The helical site on Streptomyces GrpE posed a problem of mixed chemistry: a stretch of leucine, valine and isoleucine side chains, which are favorable to bury, lay among arginines and a glutamate, which need water or polar partners. All structures and outcomes described here were computed, and none was confirmed by experiment.

Target sequence: MAGTRAPGETVRAELAERTADLQRVKAEYDNYRKRVRRDRLAVREVAVANVLRELLPVLDAVERACAHEPPTPGLREIAETLDARTGALGLVAFGAVGDPFDPARHEALAHEVSATAARPVCTAVLRPGYRVGDQLLRPACVEVTGPR

Starting minibinder, 70 residues: SPRIRLSSDTRAAIRRVLRNLRARLRRIRRGGSGDSSDSSFLIQILEDVISFLEQILRNAVVDDDFDDHF

Predicted complex (target, then binder):
């Protein structure tokens, strides 16, 4: 800062410097707030995943009951409500006949070799897999047919 | 709601999960969390899931009175 500036120039320079200081502090505060929010959301996601993991035996039991006989209207309503409530929490079921086999998501309990198969494919789903977001809660248990 | 026949295995699975979720809820309520905003969120989820599972058991009690074999 030069001591020969006009008074109006000195005031403008000081104002600009204070404004830049305030902008820097605000940016640091905004970055802190974003980090805190991200960390809280991550903690909540883990907590939700843990609750959903505890529910998996119930989902399996209801699916078994529905698979053996045509479900009663009451059992169907329970299954639909479970699906809706868990889906609202972010639960996603996976593992279907015809899916490409993916060892990150599927556990093969039986493997048949086919001379005509180009890629491993799930040919039966013994138990569905579940995830929430990017978090795998459990792999799908499948039978696979494919090349060696 | 119509009464629902559930196997002993299905009811046992529901009861086991209820015990686990209730224990988790009690631990959170005793002040294991320092942030009331995060605790309130998890408490709400646990209460909703627990209430739903309790409703399932309440609606299905009839089938267990005499053994699953007829």
């Amino acid at each position: 800062m030069a001591g020969t500036r006009a008074p109006g120039e000195t005031v403008r320079a000081e104002l600009a410097e204070r404004t830049a200081d305030l902008q820097r502090v605000k940016a640091e505060y905004d970055n802190y707030r974003k980090r805190v929010r991200r960390d809280r959301l991550a903690v909540r996601e883990v907590a939700v995943a843990n609750v959903l993991r505890e529910l998996l035996p119930v989902l399996d039991a209801v699916e078994r009951a529905c698979a053996h006989e045509p479900p009663t209207p009451g059992l169907r309503e329970i299954a639909e409500t479970l699906d809706a409530r868990t889906g609202a929490l972010g639960l996603v079921a996976f593992g279907a006949v015809g899916d490409p086999f993916d060892p990150a998501r599927h556990e093969a309990l039986a493997h048949e070799v086919s001379a005509t198969a180009a890629r491993p494919v799930c040919t039966a789903v013994l138990r569905p897999g579940y995830r929430v977001g990017d978090q795998l809660l459990r792999p799908a248990c499948v039978e696979v047919t494919g090349p060696r | 709601s119509p009464r629902i026949r559930l196997s002993s295995d299905t009811r046992a699975a529901i009861r086991r999960v209820l015990r686990n979720l209730r224990a988790r809820l009690r631990r959170i309520r005793r002040g294991g969390s320092g942030d009331s905003s995060d605790s309130s969120f998890l408490i709400q989820i646990l209460e909703d899931v627990i209430s739903f599972l309790e409703q399932i058991l309440r609606n299905a009690v009839v089938d267990d009175d005499f053994d699953d074999h007829f």

The binder met the site mainly with two helices and a short strand. Each candidate carried one change and was compared with the parent sequence, the best design up to that point.

## Candidate 1: S37D

S37D was rated neutral for predicted binding and was not kept. Serine, in the binder's second helix, had no stable contact with the target, whereas aspartate formed a salt bridge with target R40. Binder D35 already paired with that arginine, so another acid may have added little.

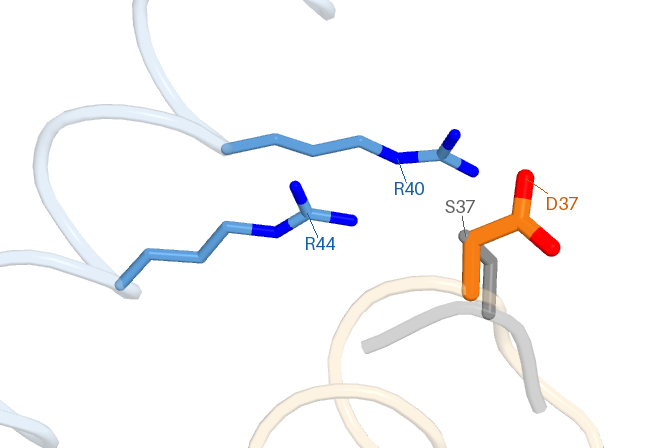
S37D near target R40 and R44, with the old side chain in gray, the new one in orange and target residues in blue. In every panel, a dashed line is a polar contact in that particular model; a bond that most other predictions lack is treated as absent in the text.

## Candidate 2: L46A

In the modelled complex, the L46A variant bound less favorably than the parent sequence and was discarded. Leucine in the second helix had rested against target V51. The variant could not be placed reliably, but losing nonpolar bulk there was a plausible cause.

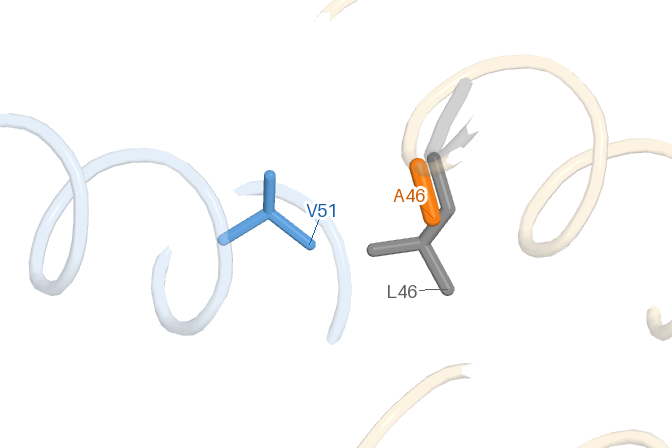
L46A beside target V51.

## Candidate 3: D9S

After D9S, predicted affinity was level with that of the parent sequence, which was retained. Neither side chain at this first-helix position engaged the target consistently, suggesting that the charge was dispensable.

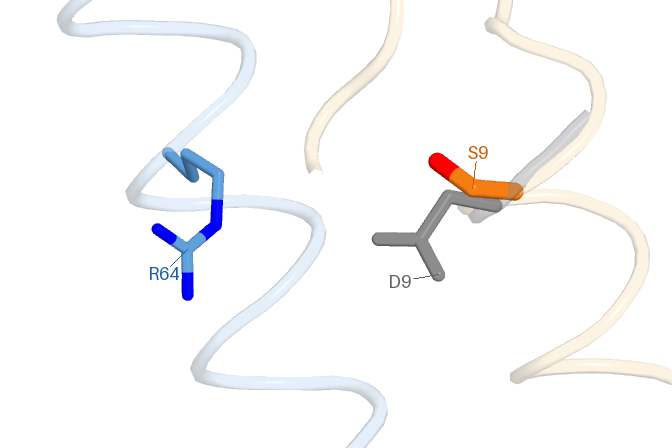
D9S with target R64.

## Candidate 4: N20L

With N20L in place, the binder was predicted to underperform the parent sequence, and the change was dropped. Asparagine in the first helix had hydrogen-bonded to target E54. The variant's binding geometry was uncertain, but a nonpolar side chain probably made a poor neighbor for the carboxylate.

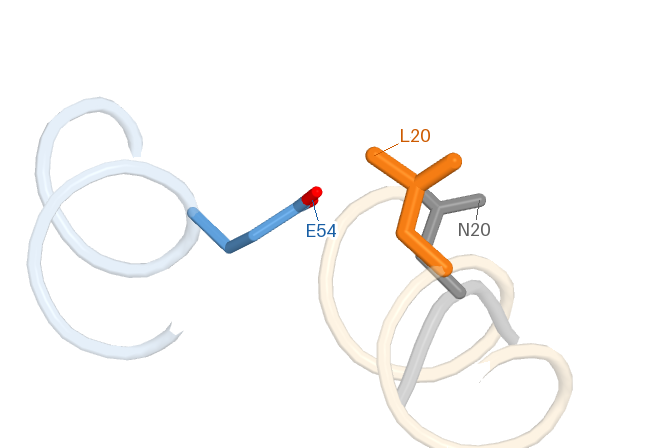
N20L beside target E54.

## Candidate 5: V17W

V17W counted as a loss for predicted binding and was rejected. Valine in the first helix had lain against target E54, L55 and V58. No trustworthy arrangement emerged for tryptophan, whose large ring may not have fitted between the helices.

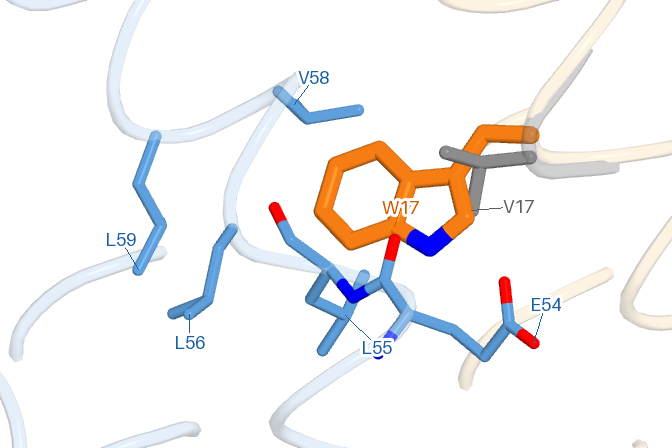
V17W, with the variant laid onto the earlier design's pose, near target E54, L55 and V58.

## Candidate 6: F41Y

The F41Y variant bound about as favorably as the parent sequence in the model and was not adopted. Phenylalanine in the second helix had touched target R44 and V48, while tyrosine kept only R44. An aromatic ring against the arginine seemed sufficient.

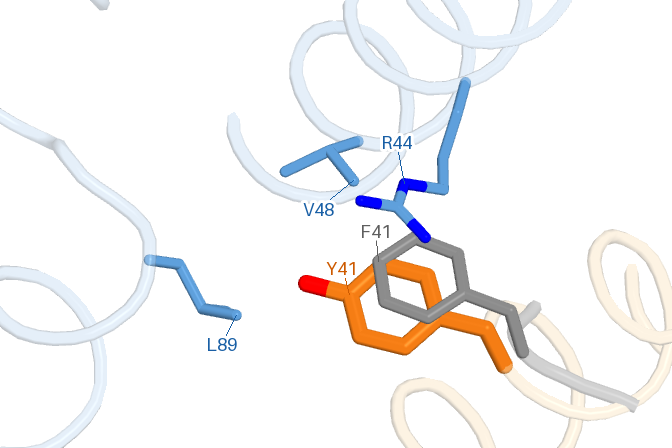
F41Y with target R44, V48 and L89.

## Candidate 7: A13T

After A13T, the binder showed a predicted gain in affinity and became the parent sequence. Alanine in the first helix had only grazed target P57, V58 and A61, whereas threonine sat firmly against P57 and V58. Its slightly larger side chain probably filled a shallow gap on this nonpolar patch.

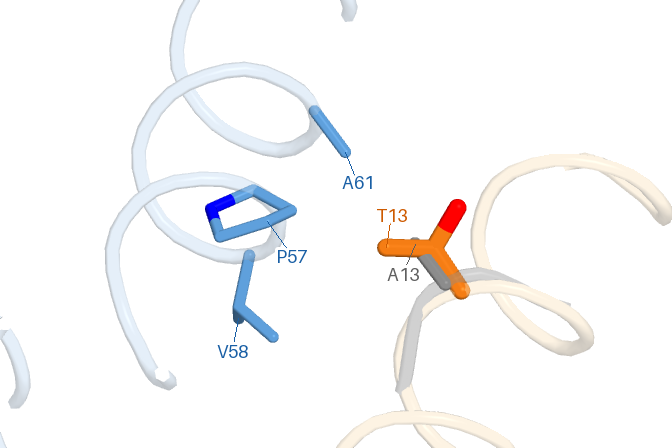
A13T with target P57, V58 and A61.

## Candidate 8: H69D

With H69D in place, the binder matched the parent sequence in predicted binding, and histidine stayed. Neither residue in this C-terminal loop made lasting contact with the target, so the added charge had no evident partner.

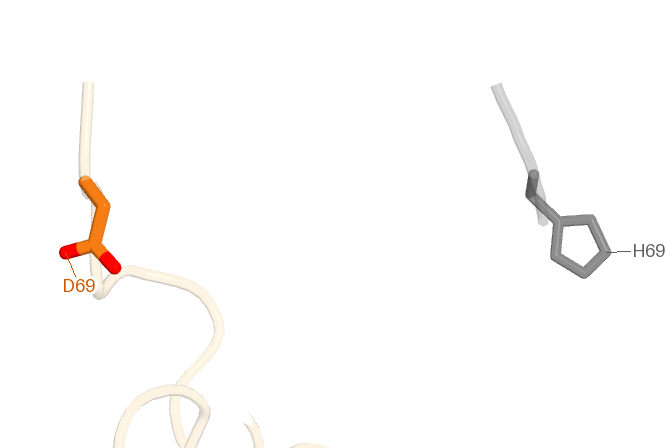
H69D, with the old binder laid onto the new pose and no target residue close enough to be drawn.

## Candidate 9: V17A

V17A ranked as an improvement in predicted binding and was carried forward alongside A13T. Valine in the parent sequence had pressed on target V58, while alanine merely brushed E54 and V58. Farther along the helix, however, binder L21 gained contact with target V51, and binder R24 with target N50. Given the tryptophan result, a small residue here probably let the helix settle better against the target.

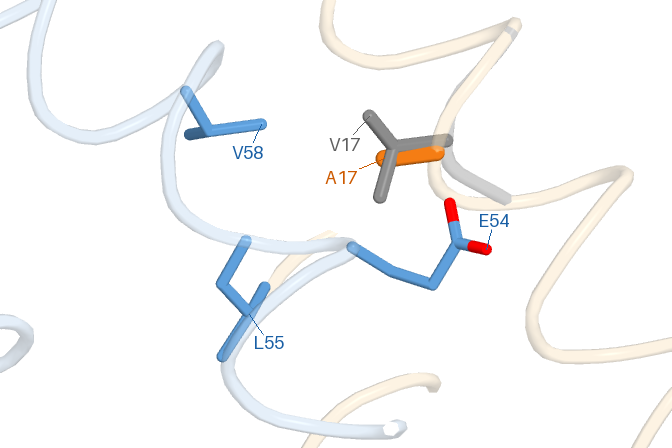
V17A with target E54, L55 and V58.

## Candidate 10: P2N

In the computed complex, the P2N variant bound about as well as the parent sequence and was set aside. Proline in the N-terminal loop had skimmed target G74, and asparagine held no contact. A salt bridge between binder D35 and target R40 also appeared, without a net benefit.

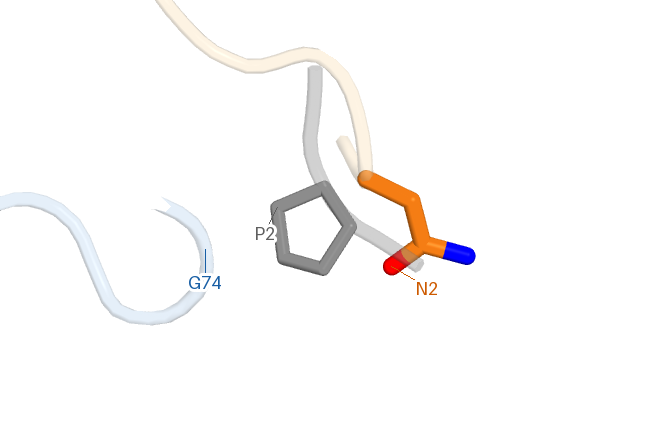
P2N near target G74.

## Candidate 11: I4M

After I4M, predicted affinity fell below that of the parent sequence, so isoleucine was retained. From the binder's strand it had covered target G74, L75 and I78, but methionine reached only I78. The branched, strand-favoring isoleucine probably fitted this patch better than a flexible chain. Binder D35 again paired with target R40, which did not offset the loss.

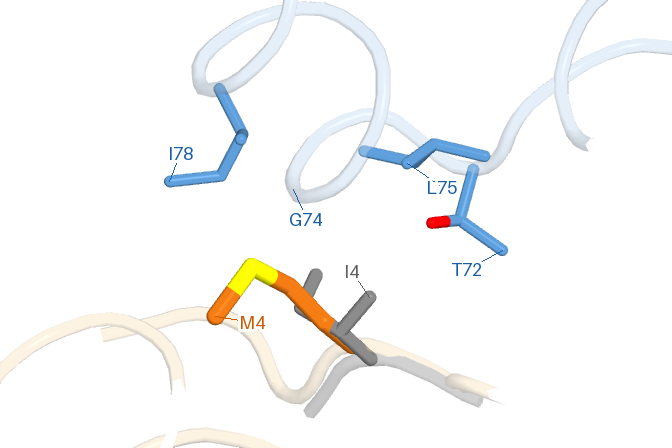
I4M with target G74, L75 and I78.

## Candidate 12: V49F

With V49F in place, the binder was predicted to outperform the parent sequence by a large margin, and the change joined A13T and V17A. Valine in the second helix had reached only target L55, whereas phenylalanine also met R85, T86 and L89. Binder L21 lost its contact with target V51. The gain suggested that valine had underfilled a largely nonpolar pocket.

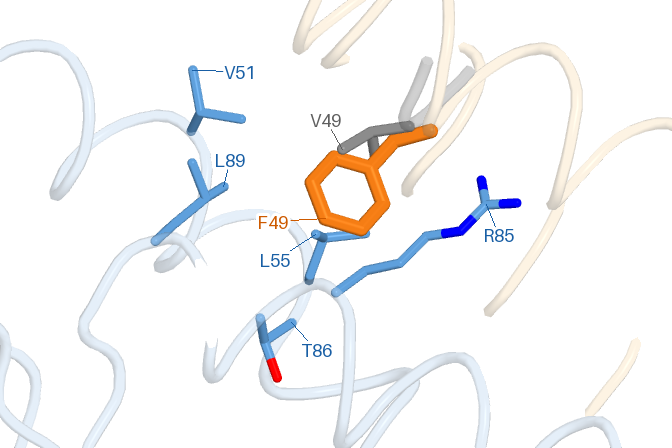
V49F with target L55, R85, T86 and L89.

## Candidate 13: F49L

F49L was judged neutral for predicted binding, and phenylalanine remained. Leucine contacted only target L55, as valine had, so the ring's additional contacts did not by themselves explain the preceding gain. Both leucine and phenylalanine are larger than valine and better suited to a helix, and either property may have mattered.

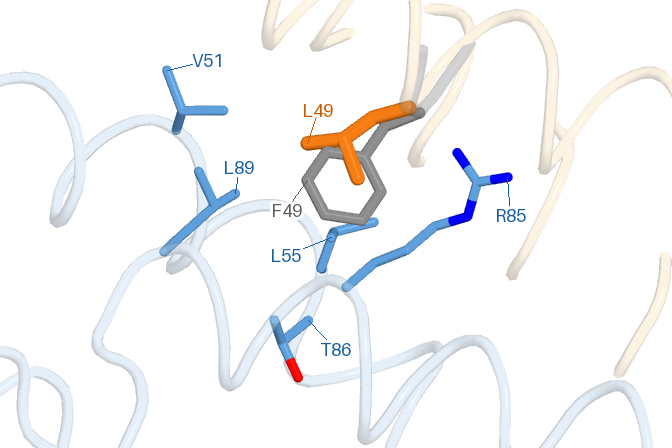
F49L with target L55, R85, T86 and L89.

## Candidate 14: F41Y

Modelled on the updated parent sequence, the F41Y variant again bound about equally well and was not kept. Both rings now leaned only on target R44, and the hydroxyl brought no apparent advantage.

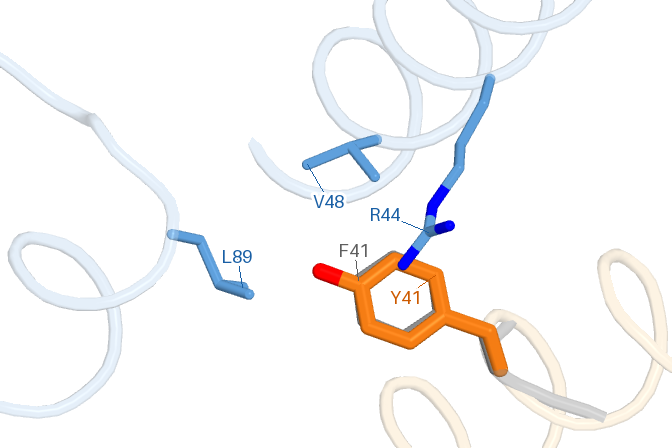
F41Y in the updated binder, with target R44, V48 and L89.

## Candidate 15: L21R

After L21R, the binder showed a large predicted loss in affinity, and the change was rejected. Arginine kept leucine's contact with target E54 and added a salt bridge to it, while binder F49 picked up target L52. However, binder N20 lost its hydrogen bond and packing with E54, and binder R24 lost target N50. The new charge may have been costly to bury and may have displaced neighbors already serving the glutamate.

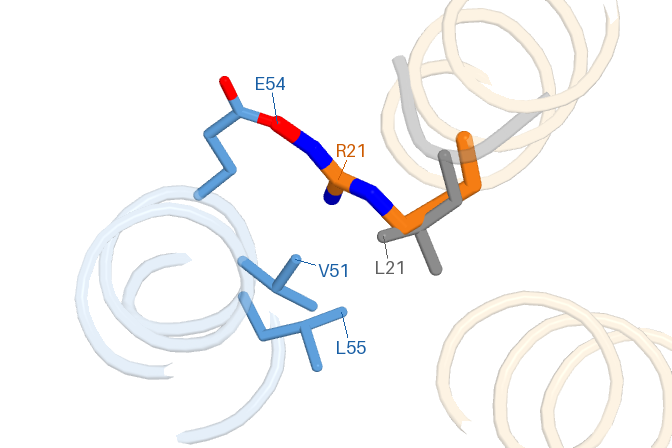
L21R with target V51, E54 and L55.

## Candidate 16: R5I

With R5I in place, the binder performed like the parent sequence in the prediction, and arginine stayed. Although adjacent to binder I4 on the strand, neither residue held a target contact, so the added hydrophobicity probably went unused.

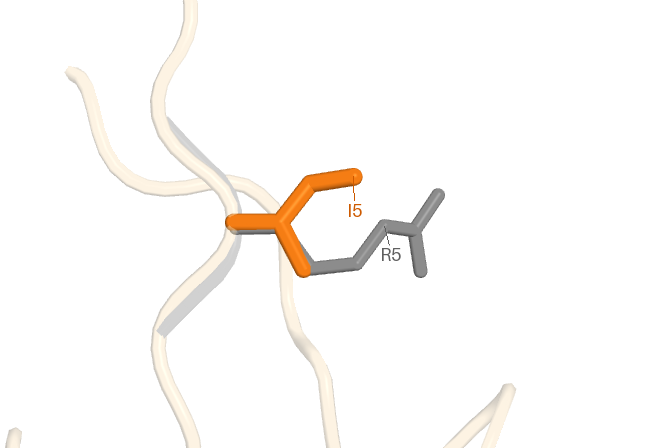
R5I, with no target residue close enough to be drawn.

## Candidate 17: N20Q

N20Q came out neutral for predicted binding and was not adopted. Glutamine still lay against target E54 but lacked asparagine's hydrogen bond. Since leucine had fared worse here, polarity appeared to matter more than that particular bond.

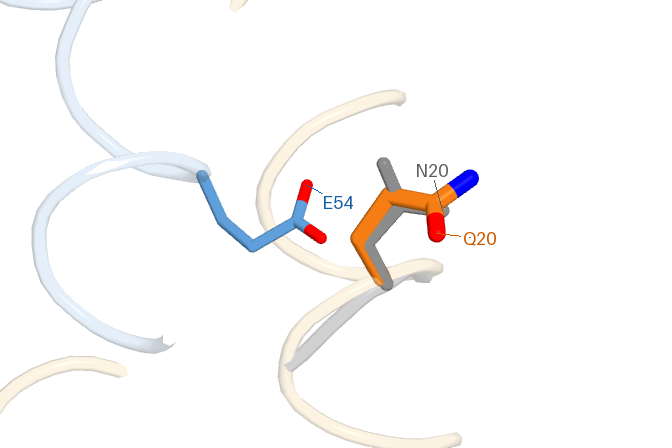
N20Q beside target E54.

## Final design and target preferences

The best design carried A13T+V17A+V49F. It was predicted to bind far better than the starting sequence, with a confidently modelled interface.

Final sequence: SPRIRLSSDTRATIRRALRNLRARLRRIRRGGSGDSSDSSFLIQILEDFISFLEQILRNAVVDDDFDDHF

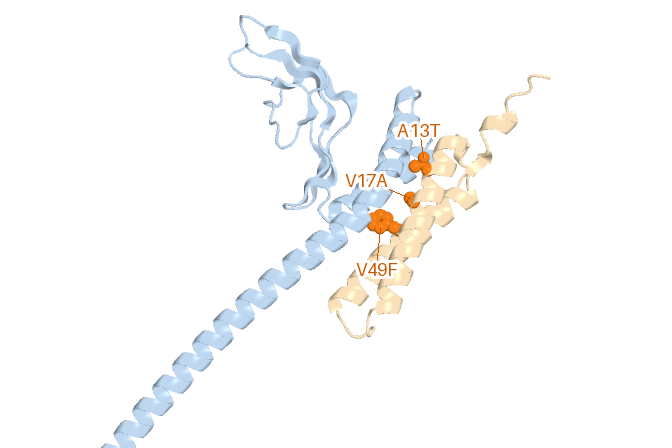
The whole final complex, with the target in pale blue, the binder in pale orange and side chains that differ from the start as orange spheres.

The predictions favored a nonpolar core along the binder's second helix: leucine at 46 against target V51, and phenylalanine or leucine at 49 against target L55. Binder L42, I45, F52 and I56, which were never varied, extended this surface over target A47, L89, L82 and I78. On the strand, isoleucine was preferred at 4, against target G74 and I78.

On the first helix, the predictions favored threonine at 13 against target P57 and V58, and a small residue at 17. Around target E54 they favored a polar amide at 20 and leucine at 21, with binder R24 supplying the salt bridge. At the basic edge, either aromatic tested at 41 suited target R44, while binder S37 and D38 engaged target R40.

The predictions argued against bulk at 17, a nonpolar residue at 20, arginine at 21, methionine at 4, and side chains as small as alanine at 46 or valine at 49. New salt bridges were no guarantee of better predicted binding, and changes at peripheral binder positions 2, 5, 9 and 69 made little difference.